User: The target is a bacterial acetyltransferase of the GNAT family.

Target sequence: METDRFLLRPWRESDAEALFKYASDPDVGPRAGWEPHKNVEESLQIIRTIFGGDHMWAIELKETGEPIGCIGYLLKGESNINVGENEAEAGYWIAKPYWNKGICTEALKLMIDYCFNEKHLDVLWSDFFINNPASGRVMEKCGFRETGEMRYCENLYGGSKRPVKVMRLCRNG

Starting binder: SPEHLLFRDRLSDPDSEEQIERAARLLAEELVERENERSDDPREYRVESREAEPDPDDPNAVFIYVRLRLV

Here is the predicted structure of the unmutated complex.
Amino acid sequence: METDRFLLRPWRESDAEALFKYASDPDVGPRAGWEPHKNVEESLQIIRTIFGGDHMWAIELKETGEPIGCIGYLLKGESNINVGENEAEAGYWIAKPYWNKGICTEALKLMIDYCFNEKHLDVLWSDFFINNPASGRVMEKCGFRETGEMRYCENLYGGSKRPVKVMRLCRNG
Amino acid sequence: SPEHLLFRDRLSDPDSEEQIERAARLLAEELVERENERSDDPREYRVESREAEPDPDDPNAVFIYVRLRLV
């Protein structure tokens, strides 16, 4: 999956330094529900564990070859939401220097197309923290709609829960 | 611009009244910001009230109501 500017690919251990560079920024992780990375070794361990799944991709900028964000989805049994059998929960983040450039919107559209047309899923779910409404606007641009539901969501690595608004996109919508 | 706006969201399975109050406060703050961004009116929306009521069909959920008034 790719555009003129970036491609979606599996994470590599060689990404650890670039990941740390971007994921150590205190403005990035907390907006997406995780704590800033403390050092390169922590970033490497995250690549080996959480990012090592089949449904997790680095957003690689073609100009630099660096990972500038993450996008992926969780199926039934993997998600903290009770998604259905042909449904998934989508999530993403992007490095701060690349905000407001349409990259999240383009990456999410590529993943939606993959999920609906190659994986044959019926419904995608997502959510955004209430105090990060920009994430909700990206989802809305991609066709997600608020369901009127809220819930408390854990951070990616545990920790205190924060409230989110739930979004839904149906394949044949 | 309408003088009053009413919003309702459903919060599933809150663990405490503190969680309910926090969700209501954050929702109200976001709604005020959003509606004022969308409005052409020289006046501003402000929170008139926020309330939580049990969902009659699910004792583990609450409806959060936020009322805005143009002032």

Model: Every structure and outcome here comes from a prediction model's assessment of the interface, with nothing measured in a lab.

User: With the starting binder as the template, what does R to Y at position 10 do?

Model: Predicted binding is greatly reduced. In the binder's first strand, R10 forms backbone hydrogen bonds with target G148 and M150 and a salt bridge with E149. The candidate has no reliable pose, but losing that charge pair is a plausible cause.

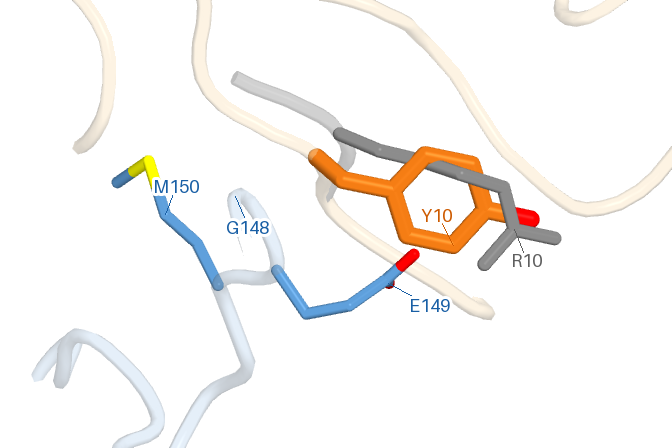
R to Y at position 10, overlaid on the template's pose, with the old side chain gray, the new one orange and target G148, E149 and M150 blue. Only one of the repeated predictions is pictured each time, with dashes for its possible hydrogen bonds; the text follows the consensus of the predictions, so the two can differ.

User: What about D to I at position 9, R to H at 10 and R to Q at 22?

Model: This candidate ranks far worse and cannot be placed with confidence. It removes the side chains that form salt bridges with target K165 and E149 and a hydrogen bond to the K161 backbone. Any of these losses could matter.

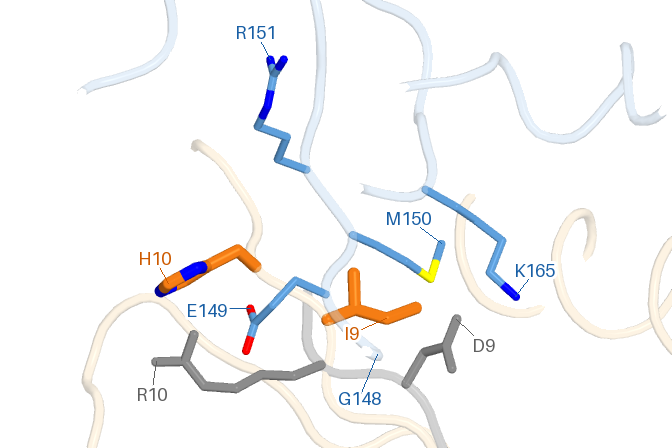
D to I at position 9 and R to H at 10, overlaid near target E149, M150 and K165.

User: And D to T at position 15, Q to D at 19 and E to R at 30?

Model: Predicted affinity decreases sharply. In the template, loop residue D15 pairs with target K161, while the first helix rests Q19 against target Y152 and E30 against I130 and P133. With three charge changes and no dependable pose, the cause stays open.

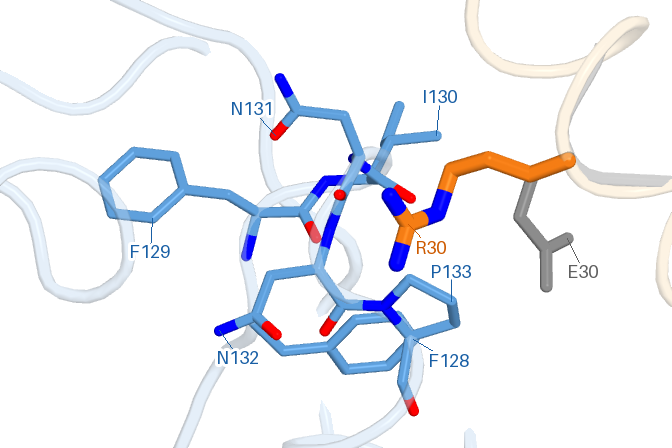
E to R at position 30, overlaid near target I130 and P133.

User: How does S to V at position 12 fare?

Model: The predicted effect is strongly negative. Binder S12 pairs backbone to backbone with target M150, and its hydroxyl adds another hydrogen bond to that backbone. Valine lacks the hydroxyl and is bulkier, which may be why no convincing pose emerges.

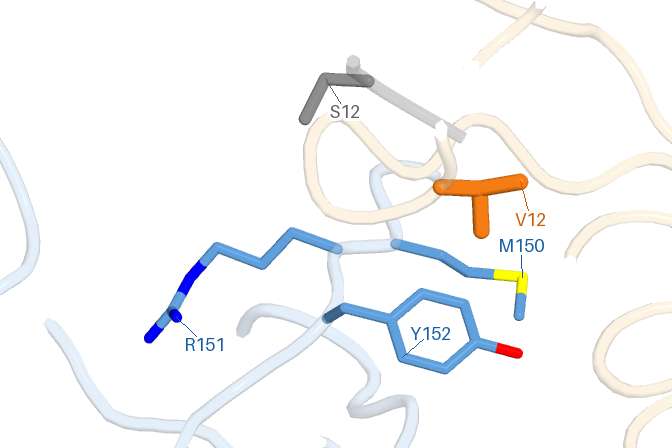
S to V at position 12, overlaid beside target M150, R151 and Y152.

User: What happens with E to Y at position 30?

Model: It ranks far worse. Binder E30 lies against target I130 and P133, where an aromatic ring may be too large, though the candidate's placement is too uncertain to tell.

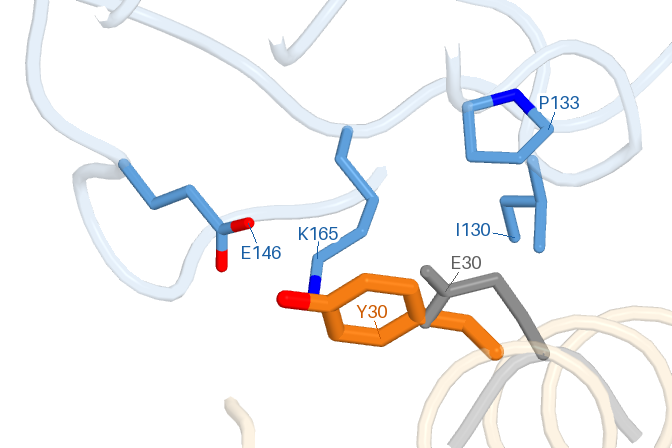
E to Y at position 30, overlaid near target I130, P133 and K165.

User: And D to L at position 9?

Model: Predicted binding is much reduced, leaving no trustworthy pose. Binder D9 touches target G148 and M150 and forms a salt bridge with K165. Leucine offers that lysine no polar partner, a likely cost.

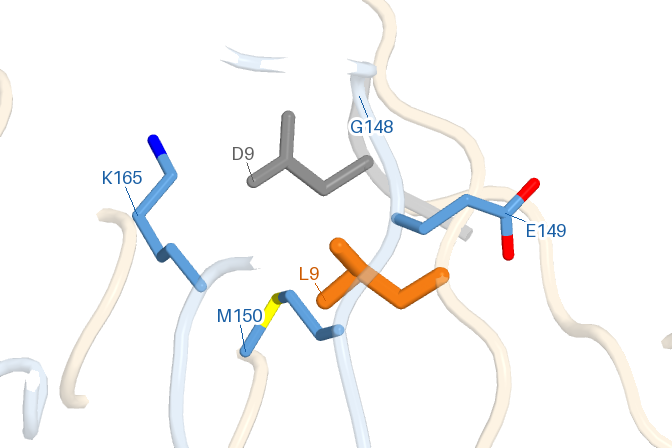
D to L at position 9, overlaid near target G148, M150 and K165.

User: What does E to Q at position 30 do?

Model: Predicted affinity increases, and this candidate becomes the template. Binder Q30 stays against target I130, gives up P133 and gains a hydrogen bond to K165. A neutral amide of about glutamate's size seems to suit this partly nonpolar spot.

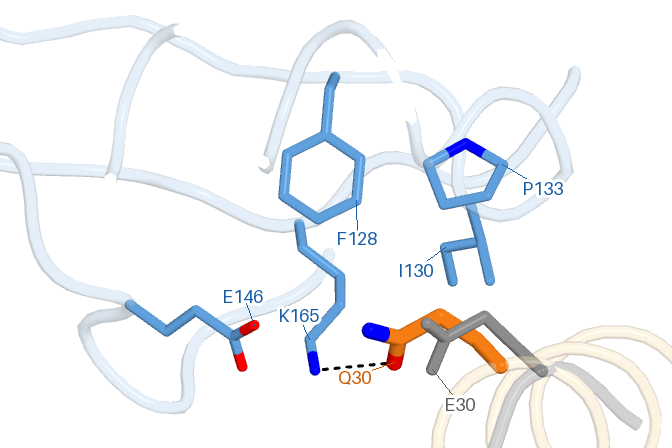
E to Q at position 30, with target I130, P133 and K165.

User: How about Q to V at position 19?

Model: The predicted effect is negative. Valine keeps both the packing and the backbone hydrogen bond with target Y152, so local contacts do not explain it. Elsewhere, binder A23 and L27 gain contacts with target Y152 and I130, but binder S12 loses its side-chain bond to target M150, which may outweigh them.

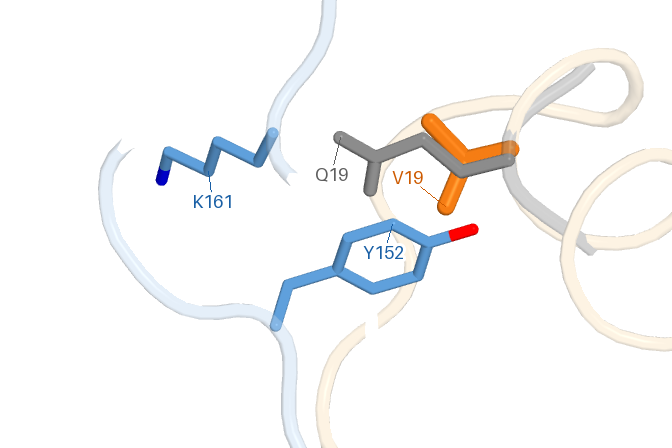
Q to V at position 19, with target Y152 and K161.

User: What about L to F at position 11, R to W at 22 and Q to L at 30?

Model: Together they rank far worse. Binder F11 touches target M150, R151 and Y152 just as leucine does. W22 trades a hydrogen bond to target K161 for contact with P163. L30 touches more of the target, including F128 and P133, but cannot hydrogen bond to K165. Extra packing may not repay the lost polar bonds, though no swap is isolated.

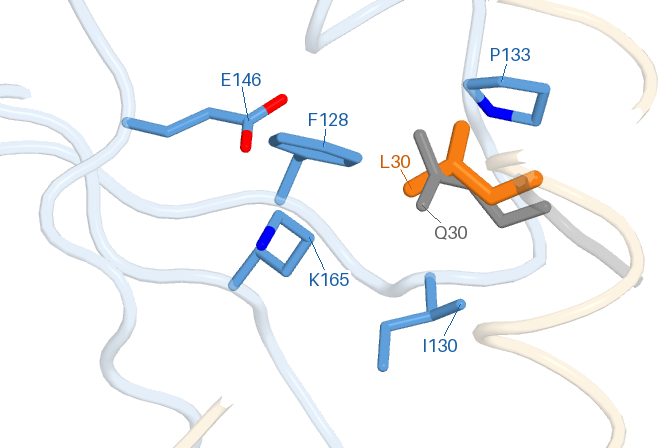
Q to L at position 30, with target F128, I130, P133 and K165.

User: And R to T at position 10, L to F at 27 and R to P at 38?

Model: Predicted affinity decreases steeply, and the binder has no clear placement. In the template, R10 and R38 pair with target E149 and E140, and L27 sits against target M150 and K165. Lost salt bridges, a bulkier ring and a proline in the helix could each contribute.

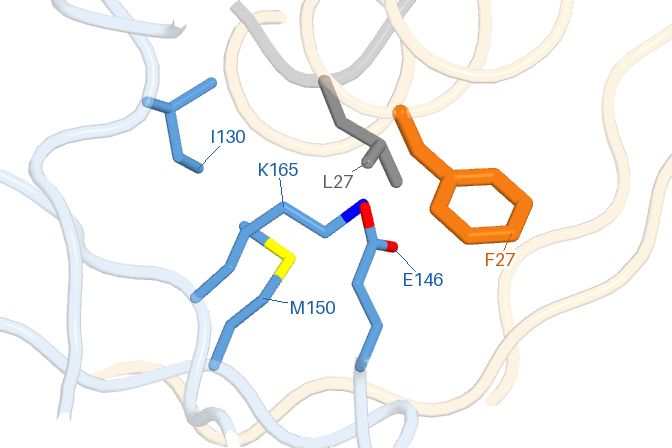
L to F at position 27, overlaid near target M150 and K165.

User: What comes of R to E at position 22?

Model: Predicted binding is improved, so E22 joins Q30 in the template. The arginine's hydrogen bond to the target K161 backbone gives way to one from glutamate to target Y152, and binder Q30 now also leans on target K165. Engaging the tyrosine may help, as may removing a positive charge near K161.

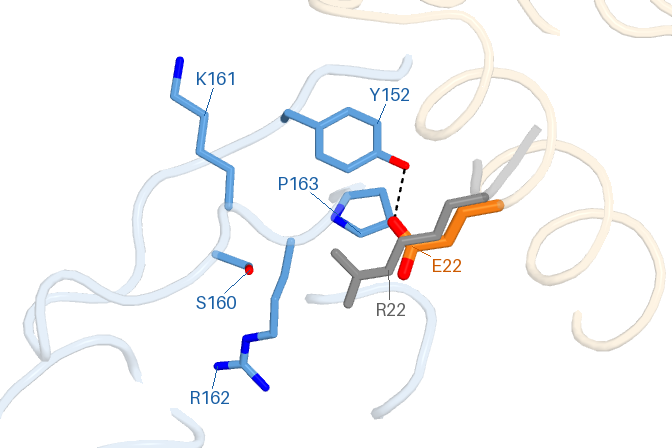
R to E at position 22, with target Y152, K161 and P163.

User: And P to I at position 14?

Model: This one ranks worse. Neither residue makes lasting contact with the target from this binder loop, so the contacts offer no explanation.

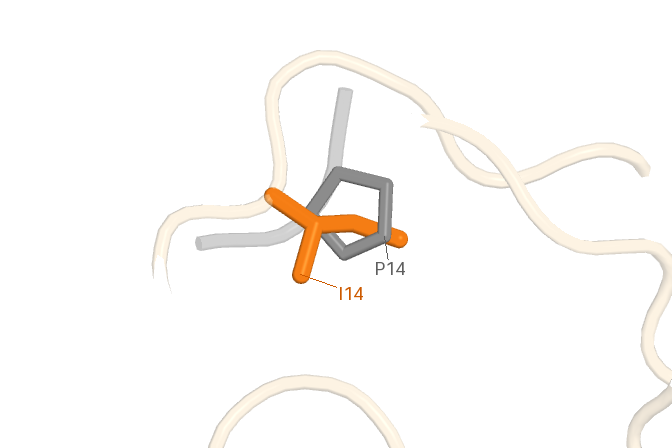
P to I at position 14, with no target residue close enough to draw.

User: How about E to M at position 22, L to E at 27 and L to E at 31?

Model: The predicted effect is large and negative. Binder M22 rests on target Y152 without the hydrogen bond. The glutamates replace L27, which lies against target M150 and K165, and L31, which only grazes K165. Both form salt bridges with that lysine, but binder D9 loses its own, and binder E33 loses one with target R137. E31 also sits near the target's negative E146, so crowded acidic groups may be part of the problem.

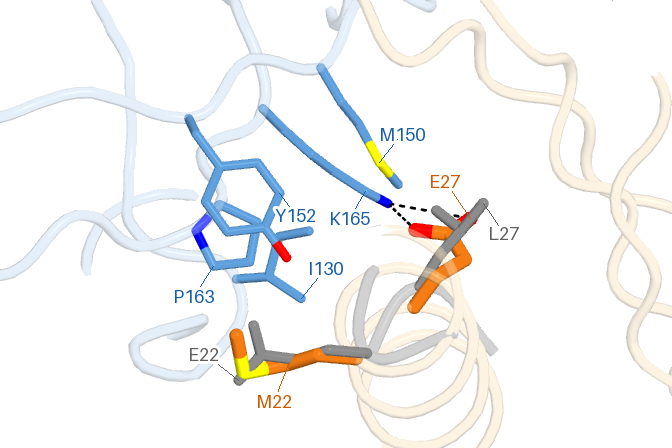
L to E at position 27 and E to M at 22, with target M150, Y152 and K165.

User: What about D to Y at position 9, P to I at 14 and A to G at 23?

Model: Predicted affinity increases, and all three swaps enter the template. Binder D9 pairs with target K165 but sits near the like charge of E146, whereas Y9 hydrogen bonds to both and still covers G148 and M150. Binder I14 now touches target Y152, G23 replaces alanine's packing on that ring with a backbone hydrogen bond, and S12 gains a backbone bond to it too. Binder L27 and Q30 lose their packing on target K165, and binder E33 its salt bridge with target R137.

Since I14 alone ranks worse, its effect may depend on its neighbours, perhaps with glycine making room for target Y152. No single swap can take the credit.

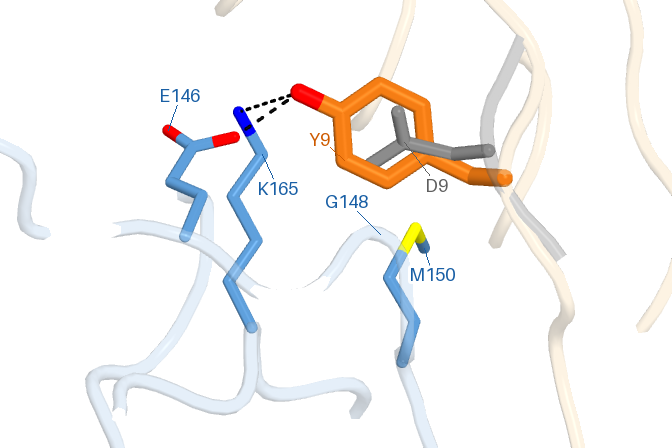
D to Y at position 9, with target E146, G148, M150 and K165.

User: What does E to M at position 22 do on its own?

Model: Predicted binding is essentially unchanged, and the template keeps E22. Methionine exchanges the hydrogen bond to target Y152 for packing against it, so a negative charge appears unnecessary here. This also points toward E27 and E31 as the trouble in the earlier candidate with M22, although the template differs.

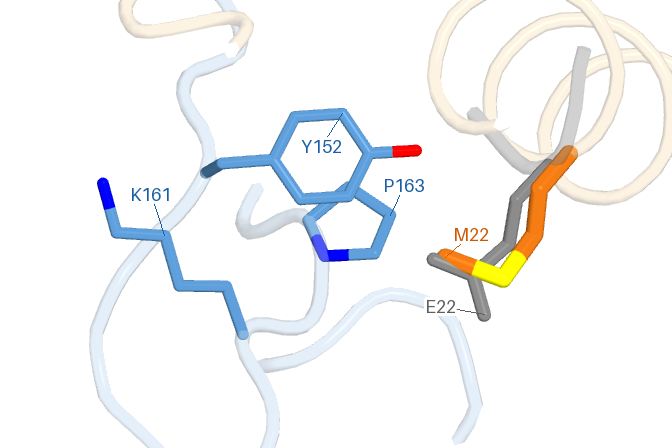
E to M at position 22, with target Y152, K161 and P163.

User: And R to Q at position 10, L to M at 11 and Q to I at 19?

Model: The candidate ranks far worse. Binder Q10 keeps the backbone pairing but loses arginine's salt bridge and packing with target E149. M11 loses touch with target R151, while I19 preserves the contacts with target Y152. Losing E149 fits the other results at position 10, but the accompanying swaps may contribute.

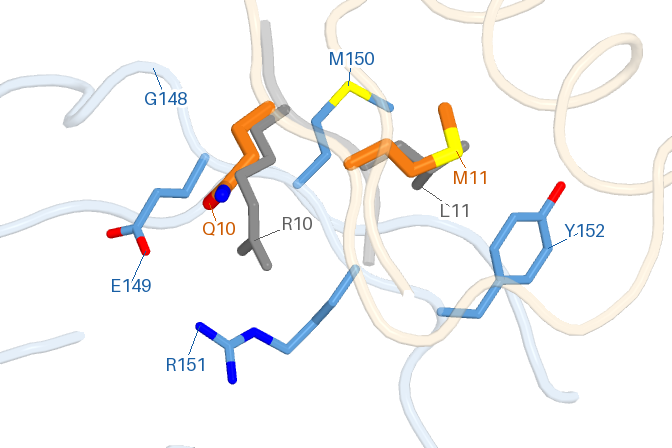
R to Q at position 10 and L to M at 11, with target E149, M150, R151 and Y152.

User: How does R to E at position 10 fare?

Model: Predicted binding is severely reduced, with no credible pose. Where binder R10 pairs with target E149, glutamate would bring two negative charges together, so repulsion probably adds to the loss of the salt bridge.

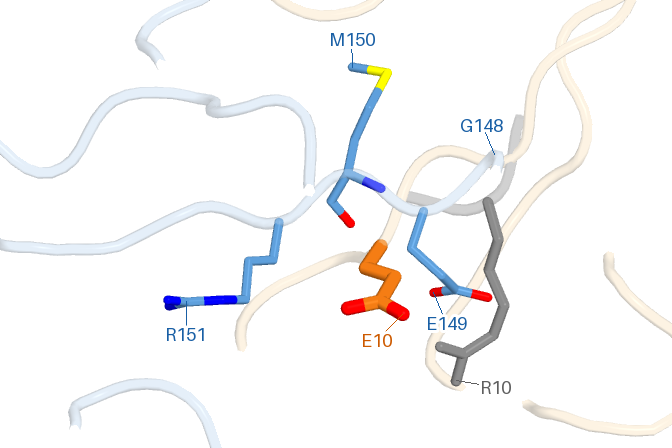
R to E at position 10, overlaid near target G148, E149 and M150.

User: Which candidate is best overall, and what does this target want from a binder?

Model: The current template, carrying Y9, I14, E22, G23 and Q30, ranks far better than the start and has a confidently predicted interface.

Its sequence: SPEHLLFRYRLSDIDSEEQIEEGARLLAEQLVERENERSDDPREYRVESREAEPDPDDPNAVFIYVRLRLV

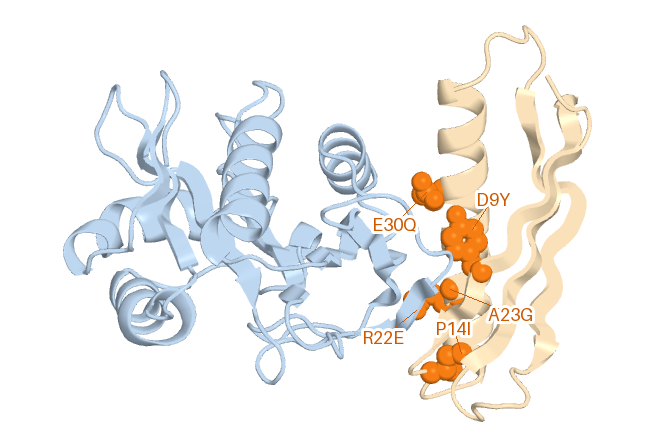
The whole final complex, with the target pale blue, the binder pale orange and side chains that differ from the start as orange spheres.

The predictions favor a binder strand that pairs with the target backbone at G148, M150 and Y152. Along it, they favor a residue at 9 that can hydrogen bond to target E146 and K165, as tyrosine does, arginine at 10 for target E149, leucine at 11 for packing, and serine's small hydroxyl at 12.

Around target Y152, the preferred binder has Q19, glutamate or methionine at 22, and I14 and G23, which are supported only in combination with Y9. Farther along the helix, L26 and L27 cover target I130, P163 and M150, and glutamine is favored at 30 for reaching target K165. Binder D15, R34, E37 and R38 add modelled salt bridges to target K161, E146, R137 and E140, though none is tested alone.

The predictions argue against replacing binder R10, and against leucine at 9, valine at 12 or 19, tyrosine at 30 and isoleucine at 14 by itself. Less directly, they also disfavor crowding acidic side chains into positions 27 and 31.